# Designing a minibinder against a UEV domain-containing protein

The target is a UEV domain-containing protein from Rotaria socialis.

Target sequence: MVKQSQNEIDQMVQRARPTNRDLVRRDITHGINLPISNLVLKLKEYYYNDGNSKELLCLDGTVACEYKGNRYYIPIEIWFQQDHPNVPPLAYVKPTSDMFVSTASRDVQPDGTIIIPYIKNWRHPNSDLQTLLKAIVNSTAIF

Starting binder: RFALVILRLDERNTDPAYVRDRAEVRRLFERAKALHENPDRTTAAERDAALRRFLAAADAMERRFPGGLSVVHVLGDDQ

Modelled complex:
């Protein structure tokens, strides 16, 4: 994974034109720089249930957790809604062939949608991406 | 709490006994995965039974080959 420059991040944020540009830029920068983060910012088409789409900022990659002395990389996508950080990001687990989401989970829907309490209780300025990523890792049940 | 199930196998091990166990564990994993990824076509009982069967096979394999695989599963309702 090639580390993104701040110039690349700034250009994508400017192109996406989120309502709260400076807040979104800072939130993304803080999240990307976490040691557990292997996320890359992209501009991607997000497809809504009605078939419409919009180009949104998306963090794509993995977050790291540890289990019995081994590191595991959980593939996720984080999509930034237009009015972020007043609204939470849309977060998904993207399982690879060596993993799946058990349907017994309360915090992840079968389609990968993450619905943990941190997202449910999202409230700017107390909620941010950095803490969300830590919450996702802490919510992953690993033994 | 996430209920993420992850399987790691040693794909480079050529011991015939290991290869046999790896194939069976992989088969049970793939069945559990397929059922869990298609909840509209399966029942909760079927999905749970497939998961339990996979976990039992993985545990038996771990006993025969300590450190030979890794399984991550929901830690239940706590840490």
């Amino acid at each position: 994974m090639v580390k993104q420059s701040q110039n690349e991040i700034d250009q994508m944020v400017q192109r996406a034109r989120p309502t709260n540009r400076d807040l979104v830029r800072r939130d993304i920068t803080h999240g990307i720089n976490l040691p557990i983060s292997n996320l890359v910012l992209k501009l991607k088409e997000y497809y809504y249930n009605d078939g419409n789409s919009k180009e949104l900022l998306c963090l794509d990659g993995t977050v790291a957790c540890e289990y019995k002395g081994n590191r595991y990389y959980i593939p996720i996508e984080i999509w930034f809604q237009q009015d972020h950080p007043n609204v939470p990001p849309l977060a998904y687990v993207k399982p690879t062939s060596d993993m799946f989401v058990s349907t017994a989970s309360r915090d992840v829907q079968p389609d990968g949608t993450i619905i943990i309490p941190y997202i449910k209780n999202w409230r700017h300025p107390n909620s941010d991406l950095q803490t969300l990523l830590k919450a996702i890792v802490n919510s992953t049940a690993i033994f | 709490r996430f209920a993420l199930v992850i399987l790691r196998l040693d794909e480079r091990n050529t011991d015939p006994a290991y290869v046999r166990d790896r194939a069976e564990v992989r088969r049970l994993f793939e069945r559990a995965k397929a059922l869990h990824e298609n909840p509209d076509r399966t029942t909760a009982a079927e999905r749970d039974a497939a998961l339990r069967r996979f976990l039992a096979a993985a545990d038996a394999m771990e006993r025969r080959f300590p450190g030979g695989l890794s399984v991550v599963h929901v830690l239940g309702d706590d840490q």

All structures and shifts in binding described here are computed predictions, not laboratory observations.

## The N-terminal loop, first strand and first helix

Binder Phe2 lies against target Val93, Val108, Ile114, Ile136, Ser139 and Thr140, while binder His73 grazes target Phe143. Compared with the starting design, does the F2L+H73N version have improved predicted binding?

No, predicted binding declines, and the start remains the running best. Leu2 reaches only target Val108, Ser139 and Thr140, Asn73 brushes target Tyr67, and binder His36 loses its hydrogen bonds to target Thr103. Leucine may underfill the hydrophobic patch in this pose, though this step cannot separate the changes.

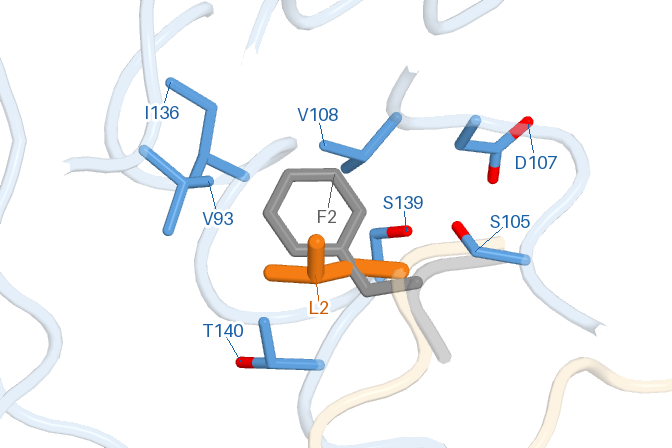
F2L near target Val93, Val108 and Ile136, with the old side chain gray, the new one orange and target residues blue. Each close-up shows one of several predicted models, with close polar atoms joined by dashes; only those that persist from model to model count as bonds in the text.

Binder Phe2 occupies that same patch, and binder Phe29 rests on target Asp98, Met99 and Phe100. Does F2Y+F29V make the modelled association less stable?

Yes, the modelled association becomes far less stable. No reliable pose emerges, so contacts cannot show whether the added hydroxyl or the lost ring matters more.

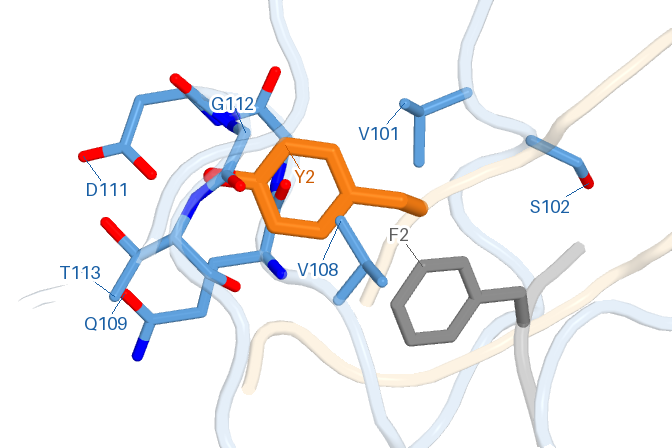
F2Y laid onto the earlier design's pose, near target Val101, Val108 and Pro110.

Binder Ala32 touches target Phe100. Is predicted binding lower or higher after A32I?

It is predicted to be lower. Ile32 still meets target Phe100 and binder His36 gains packing against target Thr103, but binder Phe2 and Pro39 lose packing against target Ser139 and Pro110, respectively. The bulkier side chain may nudge the helix out of place.

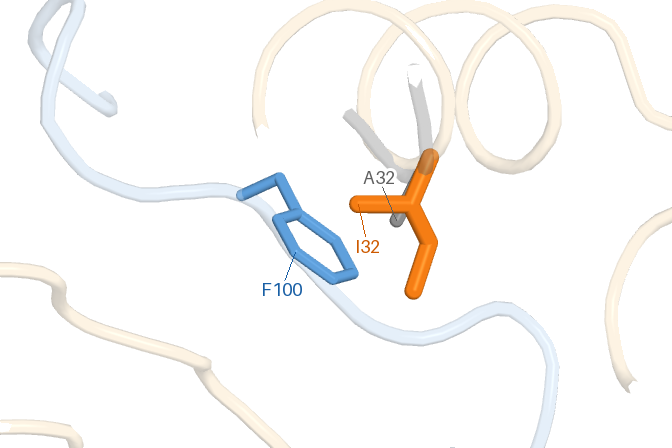
A32I beside target Phe100.

Binder Leu4 nestles among target Ile74, Met99, Phe100 and Val101; binder Lys33 hydrogen-bonds to the target's Met99 backbone and leans on its Phe100. Would L4I+K33R strengthen the predicted grip?

No, it greatly weakens the predicted grip. Ile4 contacts only target Val93 and Met99, while Arg33 touches target Ser97 and Phe100 without the hydrogen bond. Both changes conserve chemistry, suggesting that shape matters at one or both sites.

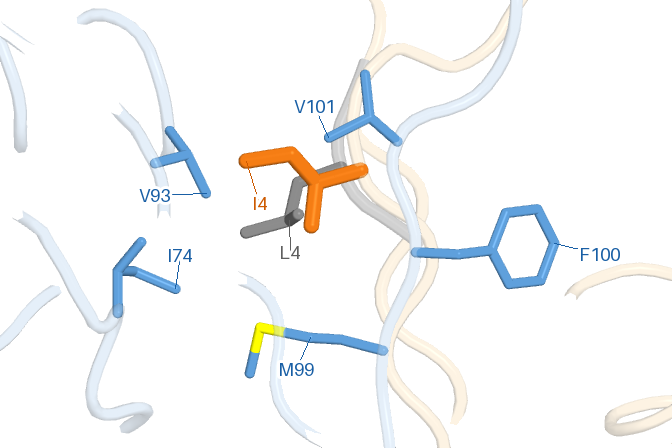
L4I among target Ile74, Val93, Met99, Phe100 and Val101.

Binder Lys33 bonds to the target's Met99 backbone, whereas binder His73 only skims target Phe143. Does K33L+H73W weaken or strengthen the computed grip?

It weakens the computed grip sharply, leaving no trustworthy pose. Leucine cannot make lysine's side-chain hydrogen bond, but the bulky tryptophan could also be responsible.

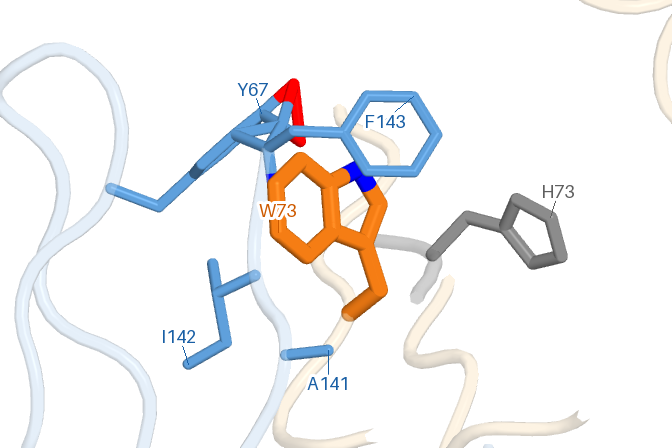
H73W laid onto the earlier design's pose, near target Tyr67, Ile142 and Phe143.

Binder Phe29 covers target Asp98 through Phe100, and binder Glu37 lightly touches target Met99 and Phe100. Compared with the running best, does F29R+E37Q improve predicted binding?

No, predicted binding declines steeply, and the binder cannot be placed reliably. A charged group probably suits this surface less than an aromatic ring does, although E37Q may contribute.

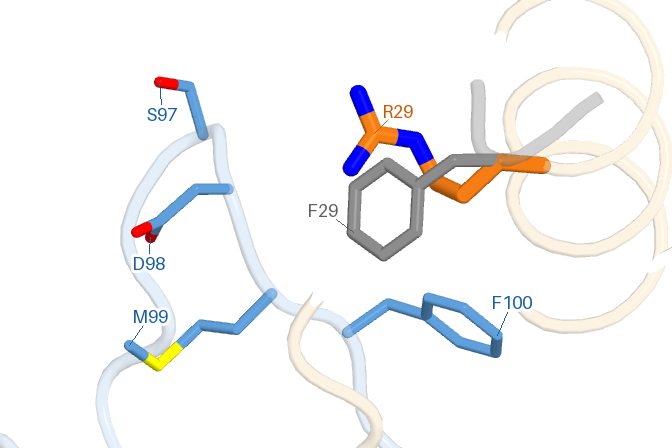
F29R near target Asp98, Met99 and Phe100.

## The two strands and the second helix

Binder Val72 sits against target Tyr67 and Tyr72. Does V72E make the predicted association less stable?

Yes, predicted stability falls. Glu72 keeps both contacts and adds a hydrogen bond to target Tyr72, while binder Phe2 loses packing against target Ser139. The new bond may not repay the cost of partly burying a charge.

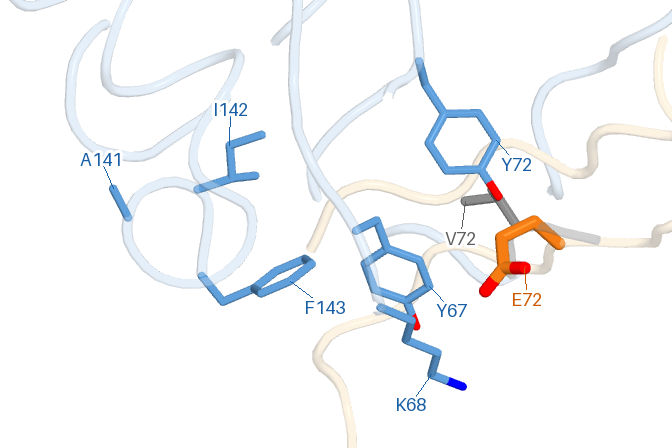
V72E beside target Tyr67 and Tyr72.

Binder His73 makes only glancing contact with target Phe143. Is predicted binding lower or higher after H73N alone?

It is predicted to be much higher, and this becomes the running best. The pose shifts, and Asn73 pairs its backbone with that of target Thr140. Binder Phe2 gains target Ile142, binder Arg8 hydrogen-bonds to target Asn70, and binder Arg26 forms a salt bridge with target Asp98, though some packing is lost elsewhere. The compact asparagine may let the second strand settle against the target. By comparison, the first step's decline traces to adding F2L to this sequence.

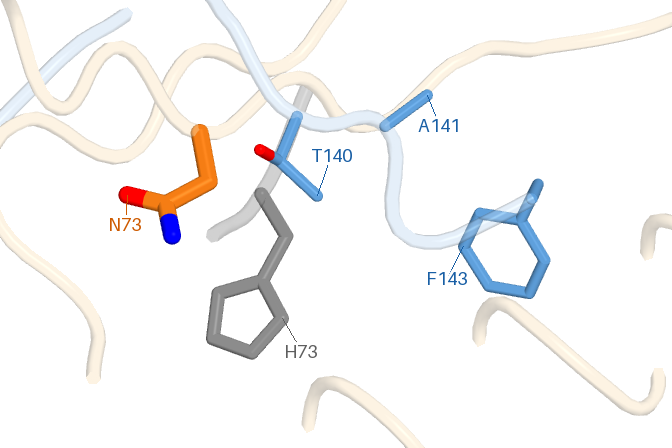
H73N near target Thr140, Ala141 and Phe143.

Binder Val5 meets target Phe100 through both packing and a backbone hydrogen bond. Would V5W strengthen the modelled grip?

No, the modelled grip is far weaker. Trp5 keeps those contacts and adds target Ile142, but the links from binder Arg8 to target Asn70 and binder Arg26 to target Asp98 disappear. The large indole may act as a wedge.

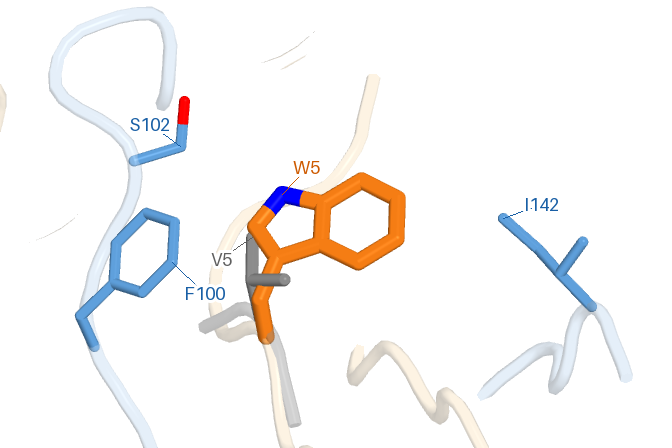
V5W among target Phe100, Ser102 and Ile142.

Binder Leu51 scarcely reaches target Phe100 and Ser102. Does L51Y weaken or strengthen the predicted grip?

It weakens the predicted grip greatly. Tyr51 presses on target Phe100, and some packing appears elsewhere, but binder Phe2 leaves target Ile142, binder His36 leaves target Ser102, and binder Arg8 loses its bond to target Asn70. Closer contact here seems to disturb the wider fit.

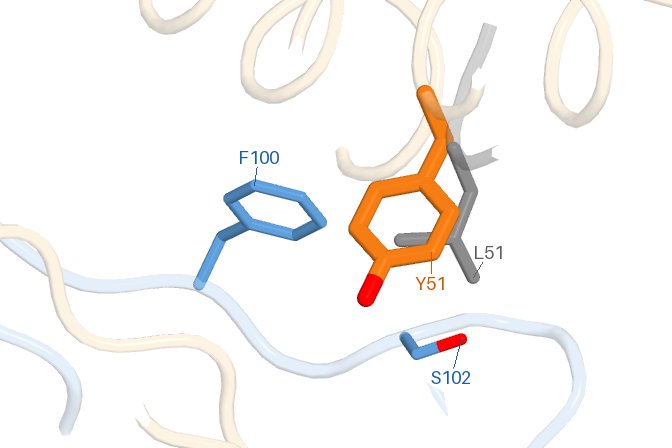
L51Y near target Phe100 and Ser102.

Binder Ile6 touches target Met99, and binder Val71 lies against target Ile142 and Phe143. Does the I6W+V71W version have better predicted binding than the running best?

No, predicted binding declines. In a shifted pose, Trp6 touches target Tyr72 and Met99, but Trp71 has no lasting contact and binder Leu4 leaves target Val93 and Phe100. One or both rings may be too large for these strands.

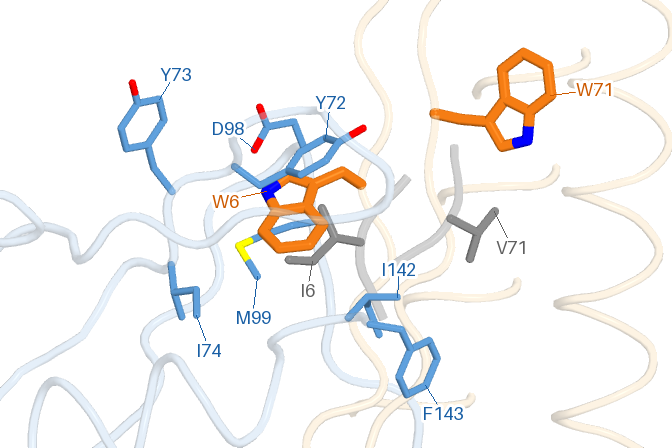
I6W+V71W with target Tyr72, Met99, Ile142 and Phe143.

Binder Leu51 skirts target Phe100 and Ser102, while binder Ala58 abuts target Phe143. Does L51V+A58E make the computed association less stable?

Yes, the computed association is much less stable. The pose moves: Val51 meets target Phe100, Glu58 finds no steady partner, and binder Leu4 loses target Met99 and Phe100. Glutamate may fit poorly in alanine's nonpolar spot, but its effect is not isolated.

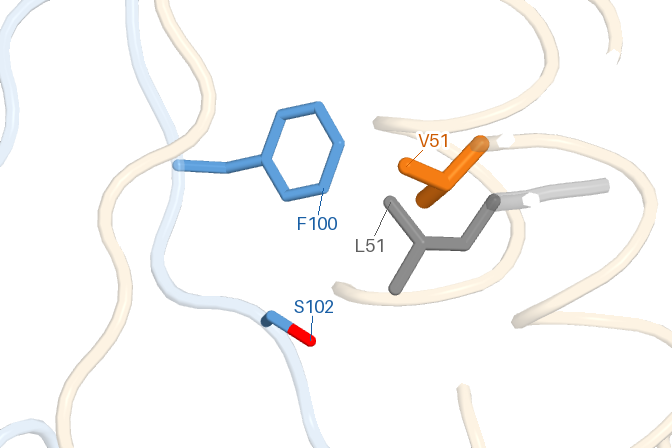
L51V near target Phe100 and Ser102.

## Polar contacts and the helix faces

Binder Arg8 hydrogen-bonds to the target's Asn70 and Arg71 backbone and lies along its Tyr72; binder Arg26 pairs with target Asp98. Is predicted binding lower or higher after R8K+R26Q?

The prediction is lower. Lys8 keeps target Arg71 and Tyr72 but loses Asn70, and neutral Gln26 gives up the salt bridge. Either lost polar link could account for the decline.

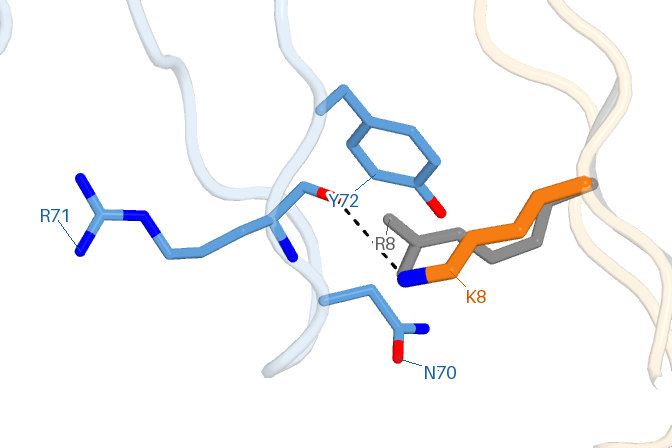
R8K beside target Asn70, Arg71 and Tyr72.

Binder Phe29 still spans target Asp98, Met99 and Phe100. Would F29L strengthen the expected grip?

No, the expected grip is far weaker, with no dependable pose. This single change suggests that hydrophobicity is not enough and that the broad, flat ring matters, consistent with the valine and arginine variants.

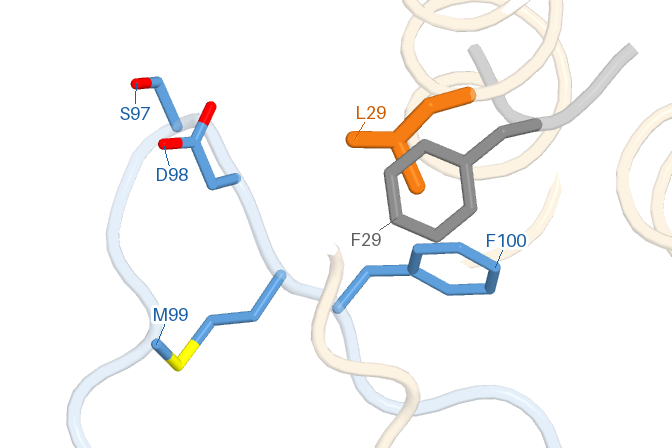
F29L near target Asp98, Met99 and Phe100.

Binder Glu37 now rests against target Phe100. Does E37V weaken or strengthen the modelled grip?

It weakens the modelled grip severely. Val37 makes no persistent contact, binder Lys33 switches a hydrogen bond from the target's Thr96 backbone to that of Ser97, and polar links to target Asn70 and Asp98 vanish. Glutamate may help position Lys33, one helical turn away.

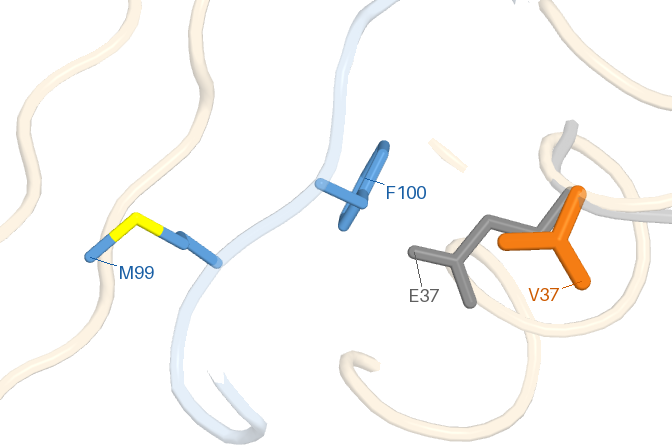
E37V near target Met99 and Phe100.

Binder Asp59 touches target Phe143. Compared with the running best, does D59E improve predicted binding?

Yes, predicted binding improves, and D59E is carried forward. Glu59 also touches target Phe143, while binder Arg26 loses its salt bridge to target Asp98, which therefore seems dispensable. The longer side chain may meet the ring more comfortably, but the contacts do not explain the gain.

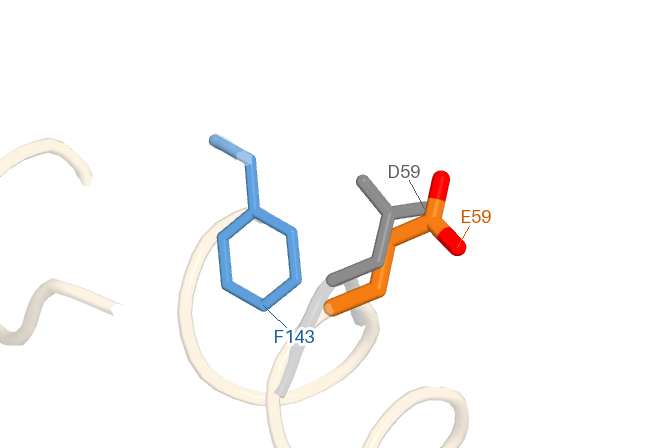
D59E beside target Phe143.

## Around target Ile142 and Phe100

Binder Phe2 now rests only on target Ile142, and binder Ala34 has no regular target partner. Does F2L+A34S make the predicted association less stable?

No, the predicted association becomes more stable, and both changes join the running best. Leu2 retains target Ile142, and Ser34 likewise lacks a partner. Leucine may suffice for this smaller contact, but the contacts do not explain the gain, and neither change can take sole credit. Given the first step, the effect of F2L may depend on the surrounding sequence.

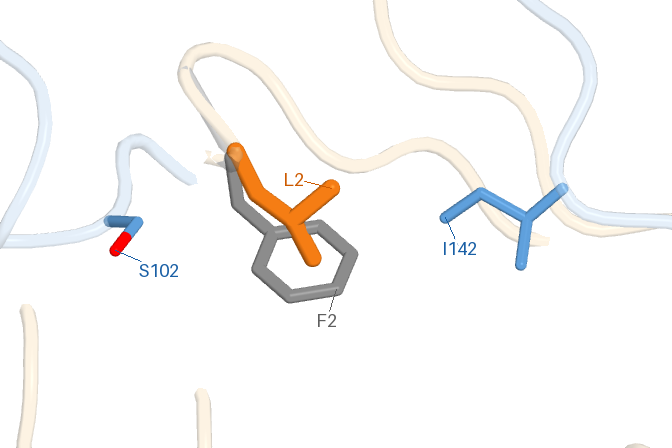
F2L near target Ser102 and Ile142.

Binder Glu37 remains against target Phe100. Is computed binding lower or higher after E37H?

Computed binding is much lower. His37 keeps that contact, but binder Lys33 trades its hydrogen bonds to the target's Thr96 and Met99 backbones for one to Ser97. As with valine, removing the negative charge appears to unsettle the lysine.

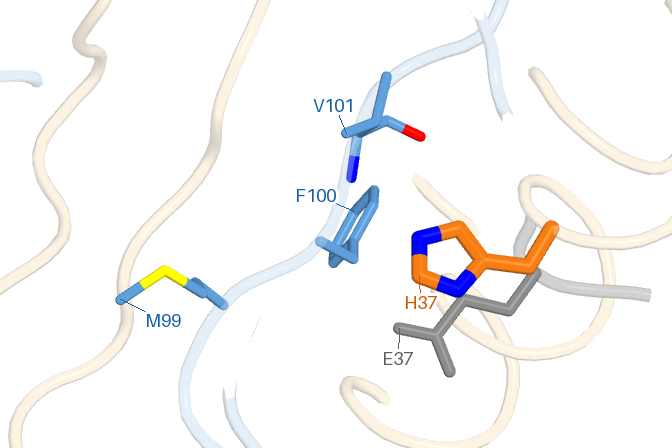
E37H near target Met99, Phe100 and Val101.

Binder Arg8 engages target Asn70, Arg71 and Tyr72; binder Asn73 pairs backbones with target Thr140 and touches target Ile142. Would R8K+N73F strengthen the predicted grip?

No, it greatly weakens the predicted grip. Lys8 again loses target Asn70. Phe73 keeps asparagine's contacts, but binder Leu2 and Val71 lose packing against target Ile142. The ring may crowd them out, though R8K could share the responsibility.

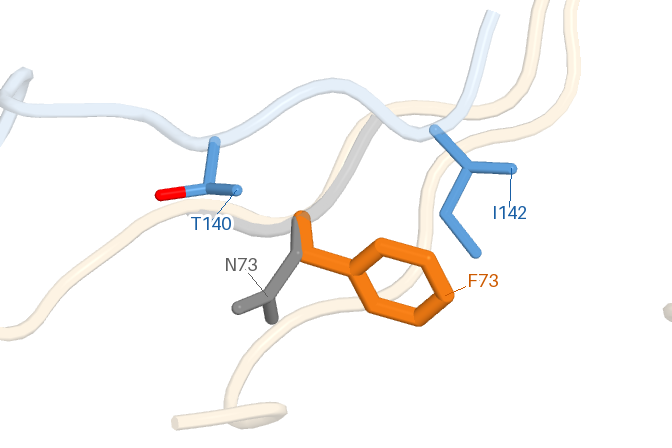
N73F beside target Thr140 and Ile142.

## The whole interface

The overall best design carries F2L+A34S+D59E+H73N. It has a confidently modelled interface and is predicted to bind far better than the start.

Final binder: RLALVILRLDERNTDPAYVRDRAEVRRLFERAKSLHENPDRTTAAERDAALRRFLAAAEAMERRFPGGLSVVNVLGDDQ

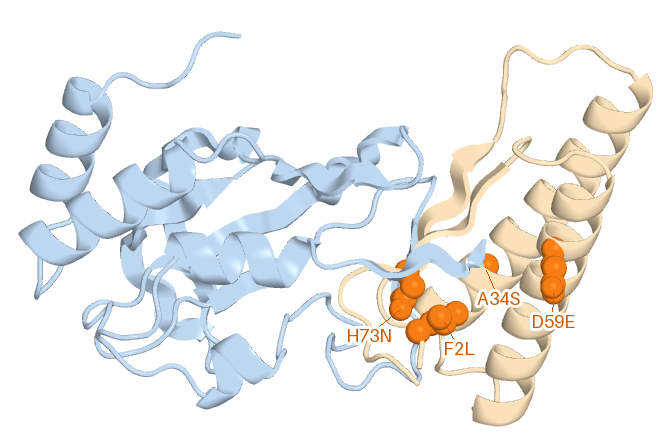
The final complex, with the target pale blue, the binder pale orange and side chains that differ from the start as orange spheres.

The predictions favor a binder that pairs backbones with two stretches of the target. Binder Ala3, Val5 and Leu7 bond to target Ser102, Phe100 and Asp98, while binder Val71, Asn73 and Leu75 run along target Asn138 to Phe143. Modest hydrophobic side chains suit binder positions 4, 5, 6, 71 and 72, and asparagine at 73 gives the largest predicted gain.

Around target Phe100, they favor the binder's aromatic Phe29, small Ala32 and hydrogen-bonding Lys33, apparently supported by Glu37. Binder His36 and Arg47 bond to target Thr103, binder Arg8 reaches target Asn70 through Tyr72, and binder Ala58 and Glu59 meet target Phe143. Binder position 2 is hydrophobic, with a preferred size that seems to depend on context.

The predictions disfavor large rings on the binder's strands, a negative charge at its position 72, and the tested replacements of its Phe29, Lys33, Glu37 and Leu51, though some of this evidence comes only from paired changes. They favor preserving the overall fit over adding a local contact that disturbs it.